# Minibinder mutations against a Myb-like domain-containing protein

The target is a Myb-like domain-containing protein from Pleurodeles waltl.

Target sequence: MDVPRGAGERAPAFTQEELEKLVEGVLPLYGRLYGRPEVQVSTHQRRAHWHAIAKEVWTLGVYNRQSTHCRKRWEDRRRWARKITEALLGKSSQSGRGDRRALTPLMRRILAVAYPDMDGRLKATQQSQGGTHRPYFCLEG

Starting minibinder: SDDDDEDFRFIMDILRDLLRLVRAGELSREIAYHVATVFRSDIRKFSSEEQRAAFEEVIERIRRAR

Folding the sequences together gives this model.
Amino acid sequence: MDVPRGAGERAPAFTQEELEKLVEGVLPLYGRLYGRPEVQVSTHQRRAHWHAIAKEVWTLGVYNRQSTHCRKRWEDRRRWARKITEALLGKSSQSGRGDRRALTPLMRRILAVAYPDMDGRLKATQQSQGGTHRPYFCLEG
Amino acid sequence: SDDDDEDFRFIMDILRDLLRLVRAGELSREIAYHVATVFRSDIRKFSSEEQRAAFEEVIERIRRAR
């Protein structure tokens, strides 16, 4: 806290590379960080995972991020991926089709892990032509 | 705040990527505009007048893209 990192009281914004490293660190641990109690690890272990994620981000040498800030950045990005996807799904039901490309590649990776049902619904709208709906989501058919 | 500036930058990166995709013919202008306008409430909540103006400028560029 008492060791300044350039601008004094304010850390610089995450670079794209830092965000990618952050997301890459979280995704394989998603069930351990956010899963149901039987797969989720203890509070202490979750804090250790966030510290390790922050250290991985620091390997880029840009800025030594606090683990709590890394968690906040991840959770904000997850929220926005959901928000964009909800908008696309609403539009596709009203005007034809959503387009998954409106999500950045990073957000698509987040969506696939954190919201697989929404991801599947969005992928289905990409494959539809002429507004035809599949009556049931059971198999790839 | 510091997180607000980071959020603004991230939203602007999203908008610029949407514009790039529209210009490349990879995403429809109408979808890109719809998605971009979703962020208006976030921008109003935490951005300065200067940031809001920059945000709306990119939205207009998306609306006018060929």

All structures and binding effects described here were computed, and none was measured.

## 1. I14Q/L21F

This variant ranked worse than the starting design, which remained the reference. In the binder's first helix, Ile14 had rested against target Met107, whereas glutamine only grazed Arg77, Thr104 and Met107. Phe21 made less contact with target Arg101 than leucine had, and binder Glu26 lost its salt bridge to that arginine. Either mutation could have been responsible.

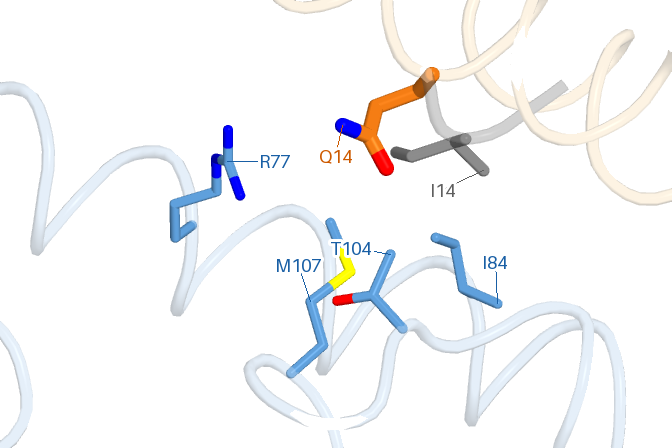
I14Q near target Arg77, Ile84, Thr104 and Met107, with the old side chain gray, the new one orange and target residues blue. Here and below, any dashes link polar atoms that lie close in one sampled model; the discussion ignores those that don't recur across predictions.

## 2. E6P/L21F

With E6P/L21F, predicted affinity was far lower. Binder Glu6 had lain against target Ala13 and formed a salt bridge with Arg73, but the variant could not be placed reliably on the target. Proline lacks the backbone NH that a helix uses for hydrogen bonding, so it may have disturbed the first helix, though L21F was also present.

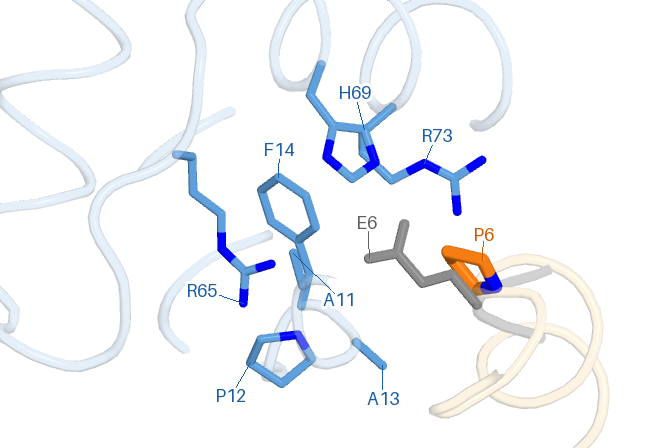
E6P laid onto the earlier design's pose, near target Ala13, Phe14, His69 and Arg73.

## 3. I14V/D42A

The I14V/D42A variant ranked about level with the reference. The shorter Val14 only brushed target Ile84 and Met107, and binder Ile11 lost contact with target Trp80. In the second helix, Ala42 gave up the aspartate's salt bridge to target Lys83 and touched Trp80 instead. That salt bridge appeared dispensable, at least in this combination.

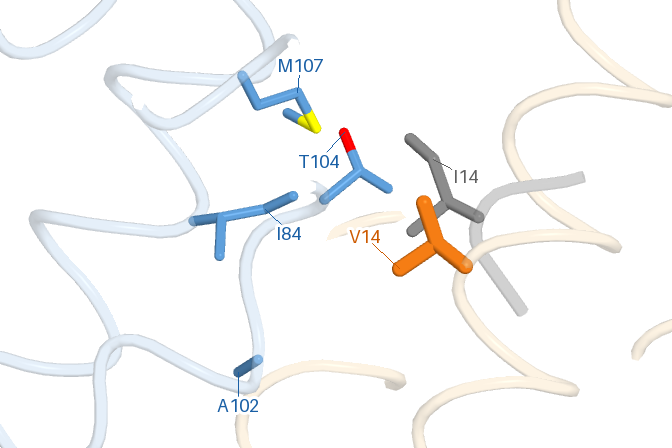
I14V beside target Ile84, Ala102, Thr104 and Met107.

## 4. I14W/E26V

I14W/E26V was predicted to strengthen binding and became the new reference. Trp14 left target Met107 to lie against Ile84 and hydrogen-bond to the backbone of Ala102. An indole offers both a broad nonpolar face and an NH donor, which plausibly suited this site. In the binder's loop, Val26 replaced the salt bridge to target Arg101 with close packing and a backbone hydrogen bond. Binder Val38 also gained a backbone hydrogen bond to target Lys83. Neither mutation was tested alone, so the credit belonged to the pair.

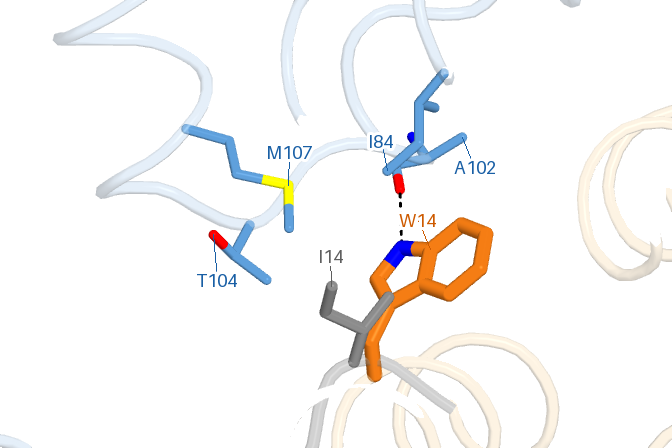
I14W beside target Ile84, Ala102, Thr104 and Met107.

## 5. F10E/V35A

Predicted affinity hardly moved with F10E/V35A, and the reference was kept. Binder Phe10 had nestled among target Arg77, Trp80 and Met107. Glutamate retained the Trp80 contact and formed salt bridges with Arg73 and Arg77. In the second helix, Val35 had sat against target Leu88, while alanine only skimmed Ile84, Leu88 and Ala102. Binder Val38 lost its hydrogen bond. The new charge pairing may have offset the looser packing.

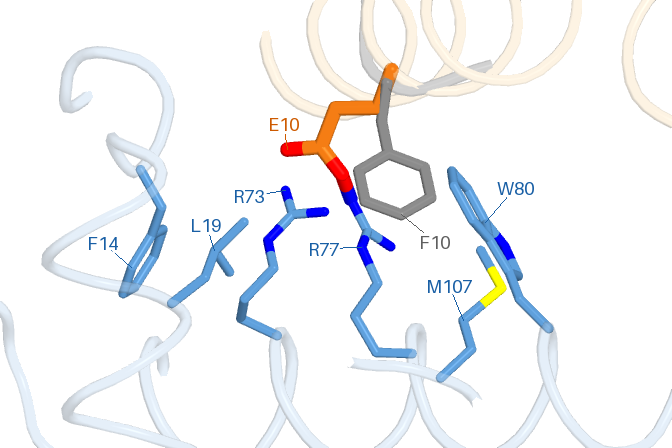
F10E among target Arg73, Arg77, Trp80 and Met107.

## 6. D7E/L27Y

This pair came out behind in the prediction. Binder Asp7 had formed salt bridges with target Arg73 and Arg77. The longer glutamate lost them, yet stayed against Trp80 and near the like-charged Asp76. In the loop, Tyr27 kept leucine's contacts with target Asp99 and Ala102, reached Arg101 and hydrogen-bonded to the Asp99 backbone. Binder Asp3 and Leu21 also gained contacts. One reading is that position 7 needed aspartate's exact reach, although the tyrosine may have carried its own cost.

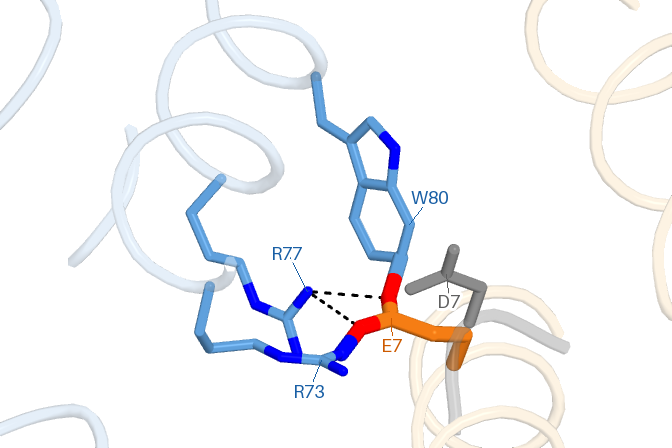
D7E near target Arg73, Arg77 and Trp80.

## 7. D3T/V35M

The D3T/V35M variant ranked far worse. Near the binder's N-terminus, Asp3 had paired with target Lys72, and the uncharged threonine found no lasting partner. Met35 spread across target Ile84, Ala87, Leu88 and Ala102, but the binder moved and its Leu27 lost contact with target Asp99. The longer side chain may have displaced the second helix, compounding the lost salt bridge.

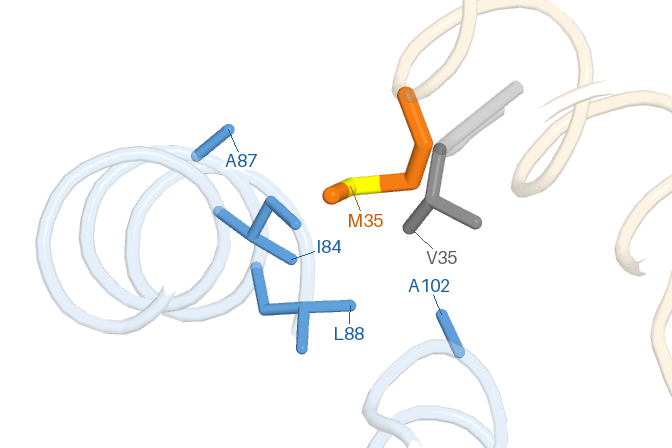
V35M against target Ile84, Ala87, Leu88 and Ala102.

## 8. I11R/L27F

I11R/L27F was predicted to weaken binding greatly. Binder Arg11 still lay against target Trp80, as isoleucine had. Phe27 extended the loop's contacts from target Asp99 and Ala102 to Gly98 and Arg101, while binder Val38 lost its hydrogen bond. These changes did not explain so large a drop. Possibly the added positive charge was unwelcome near the target's arginines, or the loop accommodated an aromatic ring poorly.

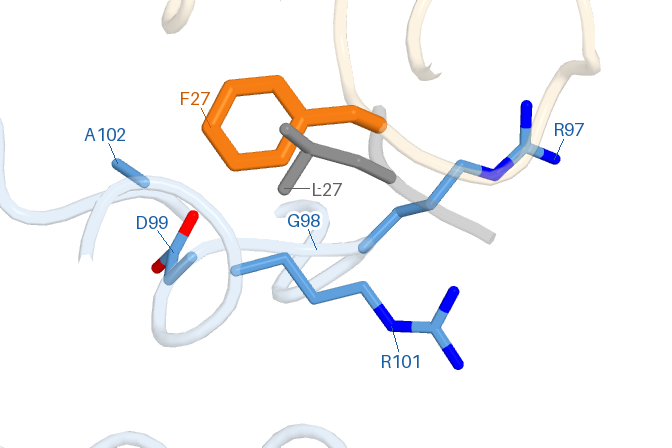
L27F beside target Gly98, Asp99, Arg101 and Ala102.

## 9. F10Y/I31A

The prediction showed essentially no change for F10Y/I31A, so it was not carried forward. Binder Tyr10 touched the same target residues as phenylalanine: Arg77, Trp80 and Met107. In the second helix, Ile31 had leaned on target Arg97 and Asp99, whereas alanine scarcely reached Arg97. Both the extra hydroxyl and the smaller side chain seemed tolerated.

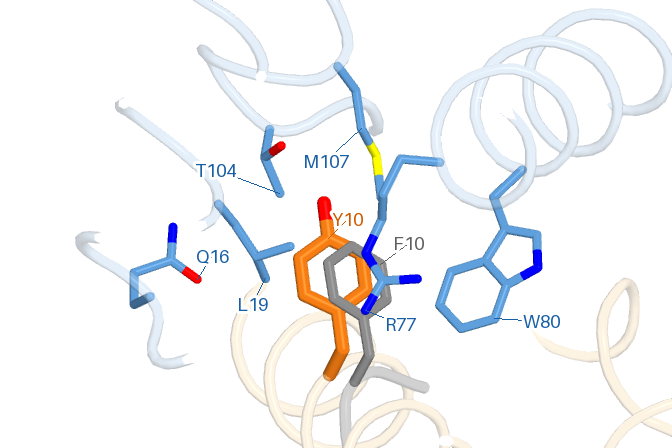
F10Y among target Arg77, Trp80 and Met107.

## 10. E6W/I31Y

This variant came out far behind in the prediction. In the reference, binder Glu6 contacted target Ala13 and Phe14, hydrogen-bonded to the Phe14 backbone and paired with Arg73 and Arg77. Tryptophan kept only a glancing contact with Arg73. Tyr31 reached target Leu88, Lys91, Gly96 and Arg97 and hydrogen-bonded to the backbones of Leu88 and Gly98. However, the binder repositioned, breaking hydrogen bonds from its Val26 to target Arg101 and its His34 to target Ala87. The bulky rings apparently gained local contacts at the expense of the overall fit.

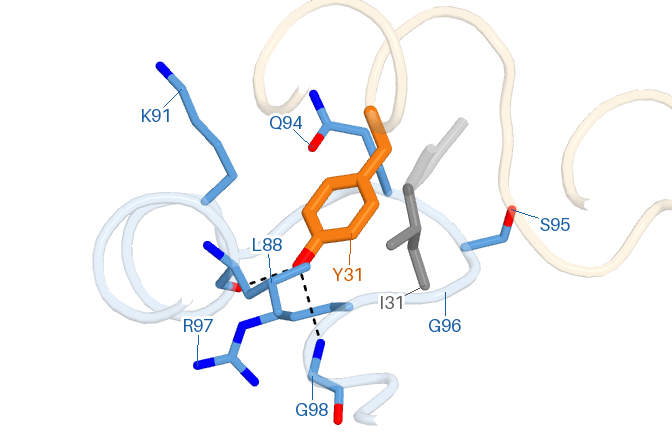
I31Y near target Leu88, Lys91, Gly96, Arg97 and Gly98.

## 11. S28A/E49A

S28A/E49A left predicted affinity about where it was, and the reference stood. Neither binder position, 28 in the loop or 49 in the third helix, engaged the target consistently before or after mutation, which probably explains the result. Elsewhere, binder Asp3 settled against target His69 and Arg73 without evident benefit.

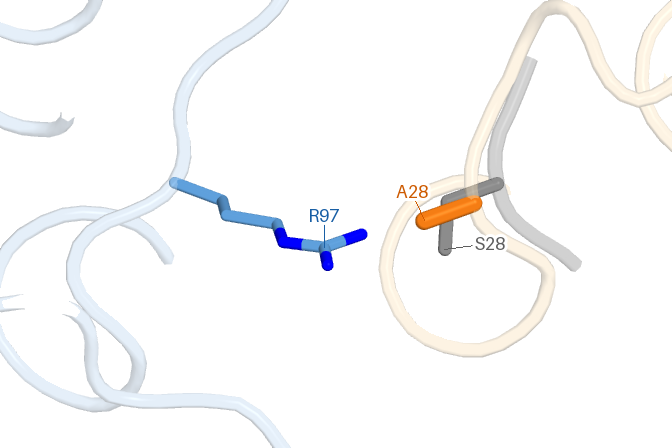
S28A with target Arg97.

## 12. L18N/S41D

These mutations ranked on a par with the reference and were not retained. In the first helix, Leu18 had made a nonpolar contact with target Ala102, and asparagine hydrogen-bonded to that residue's backbone instead, perhaps an even exchange. Binder Ser41 had only grazed target Lys83, and aspartate did not engage it despite the complementary charge. Binder Phe39 also lost contact with that lysine.

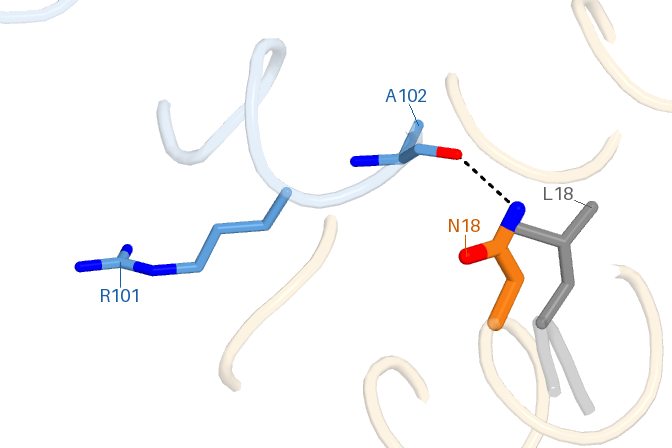
L18N near target Arg101 and Ala102.

## 13. D2H/E6Y

Predicted affinity was lower for D2H/E6Y. Binder His2 kept the aspartate's contact with target Arg10 and added a hydrogen bond. Tyr6 touched only target Ala13, giving up glutamate's salt bridges and its hydrogen bond to Phe14. As with tryptophan, an aromatic ring at position 6 seemed to offer little in return, and the pair also removed negative charge facing a basic part of the target.

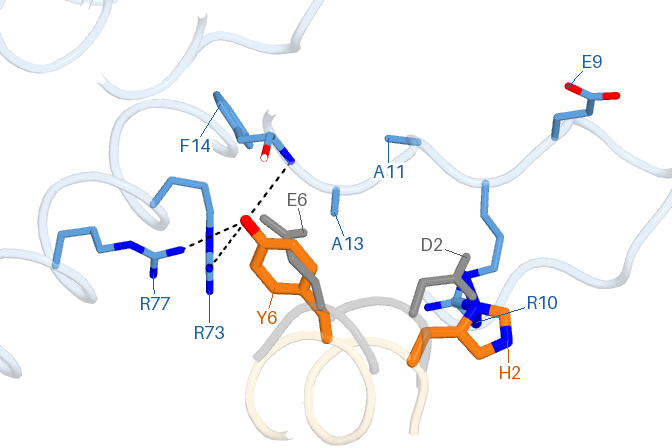
E6Y and D2H near target Arg10, Ala13, Phe14, Arg73 and Arg77.

## 14. V35W/D42W

The double tryptophan variant ranked far worse. On the binder's second helix, Val35 had met target Leu88 and Asp42 had paired with Lys83, but the variant yielded no dependable binding arrangement. Since losing that salt bridge had been tolerated in variant 3, excess bulk on this helix face was the likelier cause.

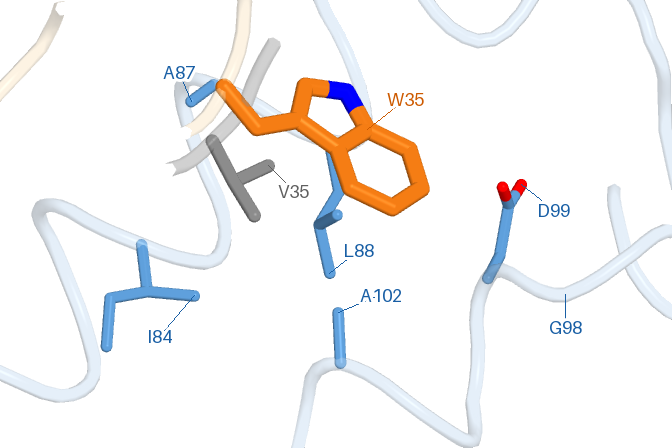
V35W near target Ile84, Ala87, Leu88 and Ala102.

## 15. L18E/V35S

L18E/V35S fell far behind in the prediction. Binder Glu18 left target Ala102 for a salt bridge with Lys91, and Ser35 touched Ala87 instead of Leu88. The binder sat differently, with its Asp2 and Asp3 gaining contacts around target Ala13. Meanwhile, Glu6 lost its salt bridge to target Arg73, Phe10 its contact with Arg77 and Trp14 its hydrogen bond to Ala102. Asn18 and Ala35 had each been tolerated in other pairs, so the charge at 18 or the polarity at 35 may have been the problem.

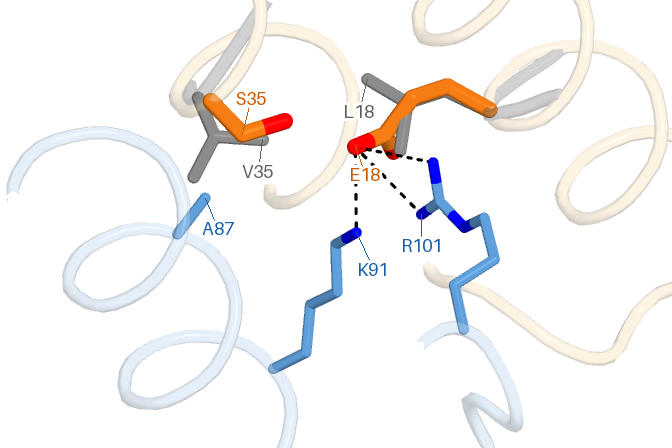
V35S and L18E near target Ala87, Lys91 and Arg101, with the old binder laid onto the new pose.

## 16. L21N/I31L

With L21N/I31L, predicted affinity was about the same, and the reference was unchanged. Binder Asn21, like leucine, only brushed target Arg101. Leu31 kept the contact with target Asp99 and exchanged Arg97 for Leu88. Binder Leu27 gained contact with target Arg101, and binder Asp42 a salt bridge with Arg79. Position 31 seemed to accept small or medium aliphatic residues about equally.

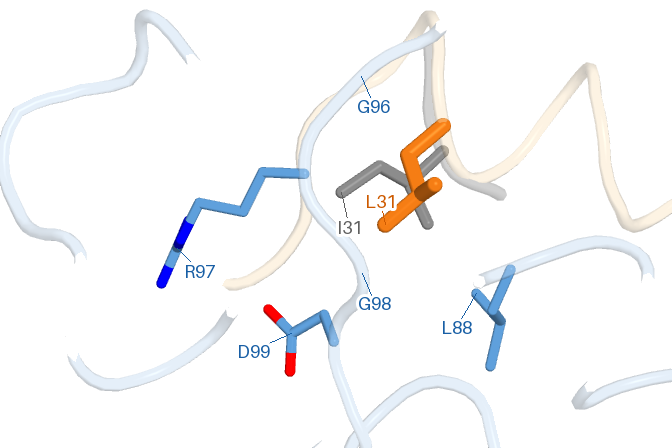
I31L near target Leu88, Arg97 and Asp99.

## 17. E6M/F10L

The E6M/F10L variant ranked better and took over as the reference. Binder Met6 gave up glutamate's salt bridges and hydrogen bond to lie along target Thr15 and Gln16. One helical turn away, Leu10 kept target Trp80 and traded Arg77 and Met107 for Gln16. Binder Asp3 now hydrogen-bonded to the target's Phe14 backbone and rested against Arg73, while binder Asp2 reached Ala13. The flexible nonpolar pair may have seated the helix more snugly while Asp3 inherited part of Glu6's role, but the contribution of each mutation was unresolved.

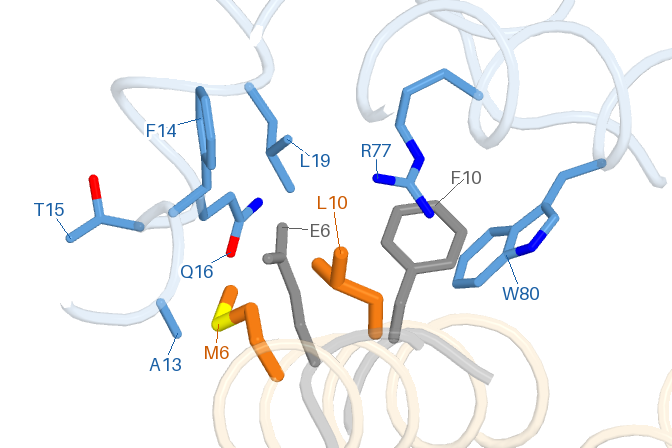
E6M and F10L near target Phe14, Thr15, Gln16, Arg77 and Trp80.

## 18. R20Y/D42E

R20Y/D42E was predicted to weaken binding. Binder position 20, in the first helix, stayed clear of the target with either side chain. Glu42 kept the salt bridge to target Lys83 and added another to Arg79, while binder Val38 exchanged its hydrogen bond to Lys83 for simple packing. The contacts gave no clear explanation, and an effect of Tyr20 on the binder itself could not be excluded.

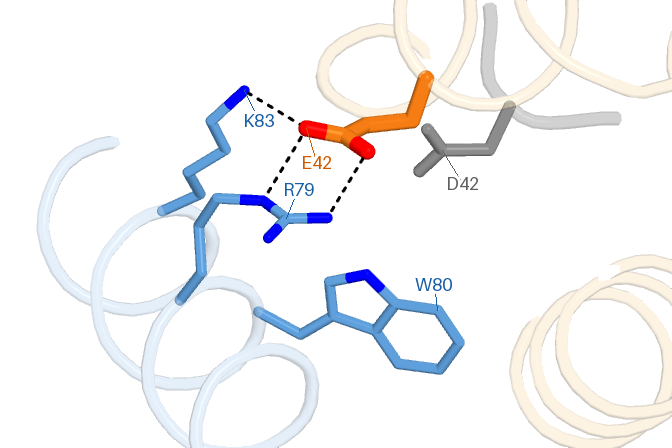
D42E near target Arg79, Trp80 and Lys83.

## 19. R20N/V35W

Predicted affinity dropped sharply with R20N/V35W. Binder Asn20, like arginine, made no persistent target contact. Trp35 added target Ala102 to valine's contacts with Ala87 and Leu88, but the binder was displaced. Its Met6 and Leu10 lost target Gln16, with Met6 gaining Ala13, and its Leu18 lost Ala102. Together with variants 7 and 14, this suggested that position 35 had little room for a large side chain.

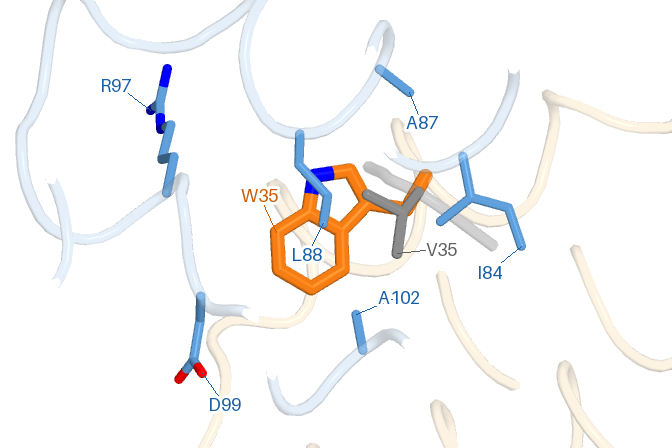
V35W against target Ile84, Ala87, Leu88 and Ala102.

## The final design and what the target wants

Variant 17 was the best overall, carrying E6M/F10L/I14W/E26V. It ranked far better than the starting design, and its interface was predicted with confidence.

Final sequence: SDDDDMDFRLIMDWLRDLLRLVRAGVLSREIAYHVATVFRSDIRKFSSEEQRAAFEEVIERIRRAR

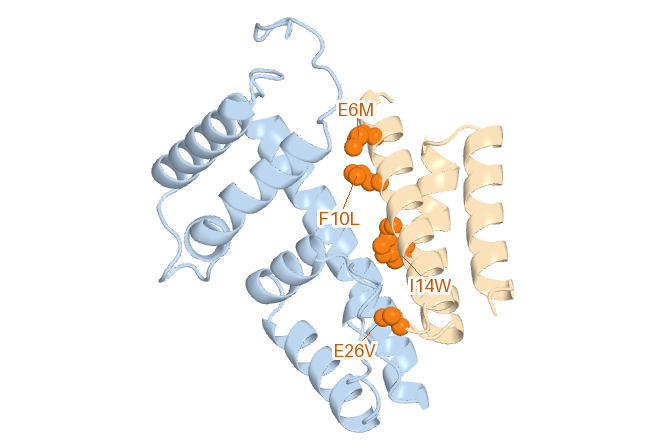
The final complex, with the target pale blue, the binder pale orange and side chains that differ from the start as orange spheres.

The predictions favored a largely nonpolar center, with binder Leu10, Ile11 and Phe39 around target Trp80, and Trp14 against Ile84 while hydrogen-bonding to the Ala102 backbone. Near the N-terminus, they favored Met6 and Leu10 together along target Gln16, with short acidic side chains at 3 and 7 facing the target's arginines at 73 and 77. In the loop, they favored aliphatic Val26 and Leu27 against the target stretch from Asp99 to Ala102. On the second helix, they favored a small nonpolar residue at 35 beside target Ala87 and Leu88, flanked by the hydrogen bonds of binder His34 and Val38.

Binder positions 10 and 31 allowed some variety, and the salt bridge from Asp42 looked optional. Because mutations always came in pairs, the cautions are inferences. The predictions argued most strongly against large residues at 35. They also disfavored proline or aromatics at 6, aromatics at 21, 27 and 31, arginine at 11, and glutamate at 18 combined with serine at 35. Extra contacts or salt bridges alone did not ensure higher predicted affinity, and every variant that moved the binder out of its established position ranked far worse.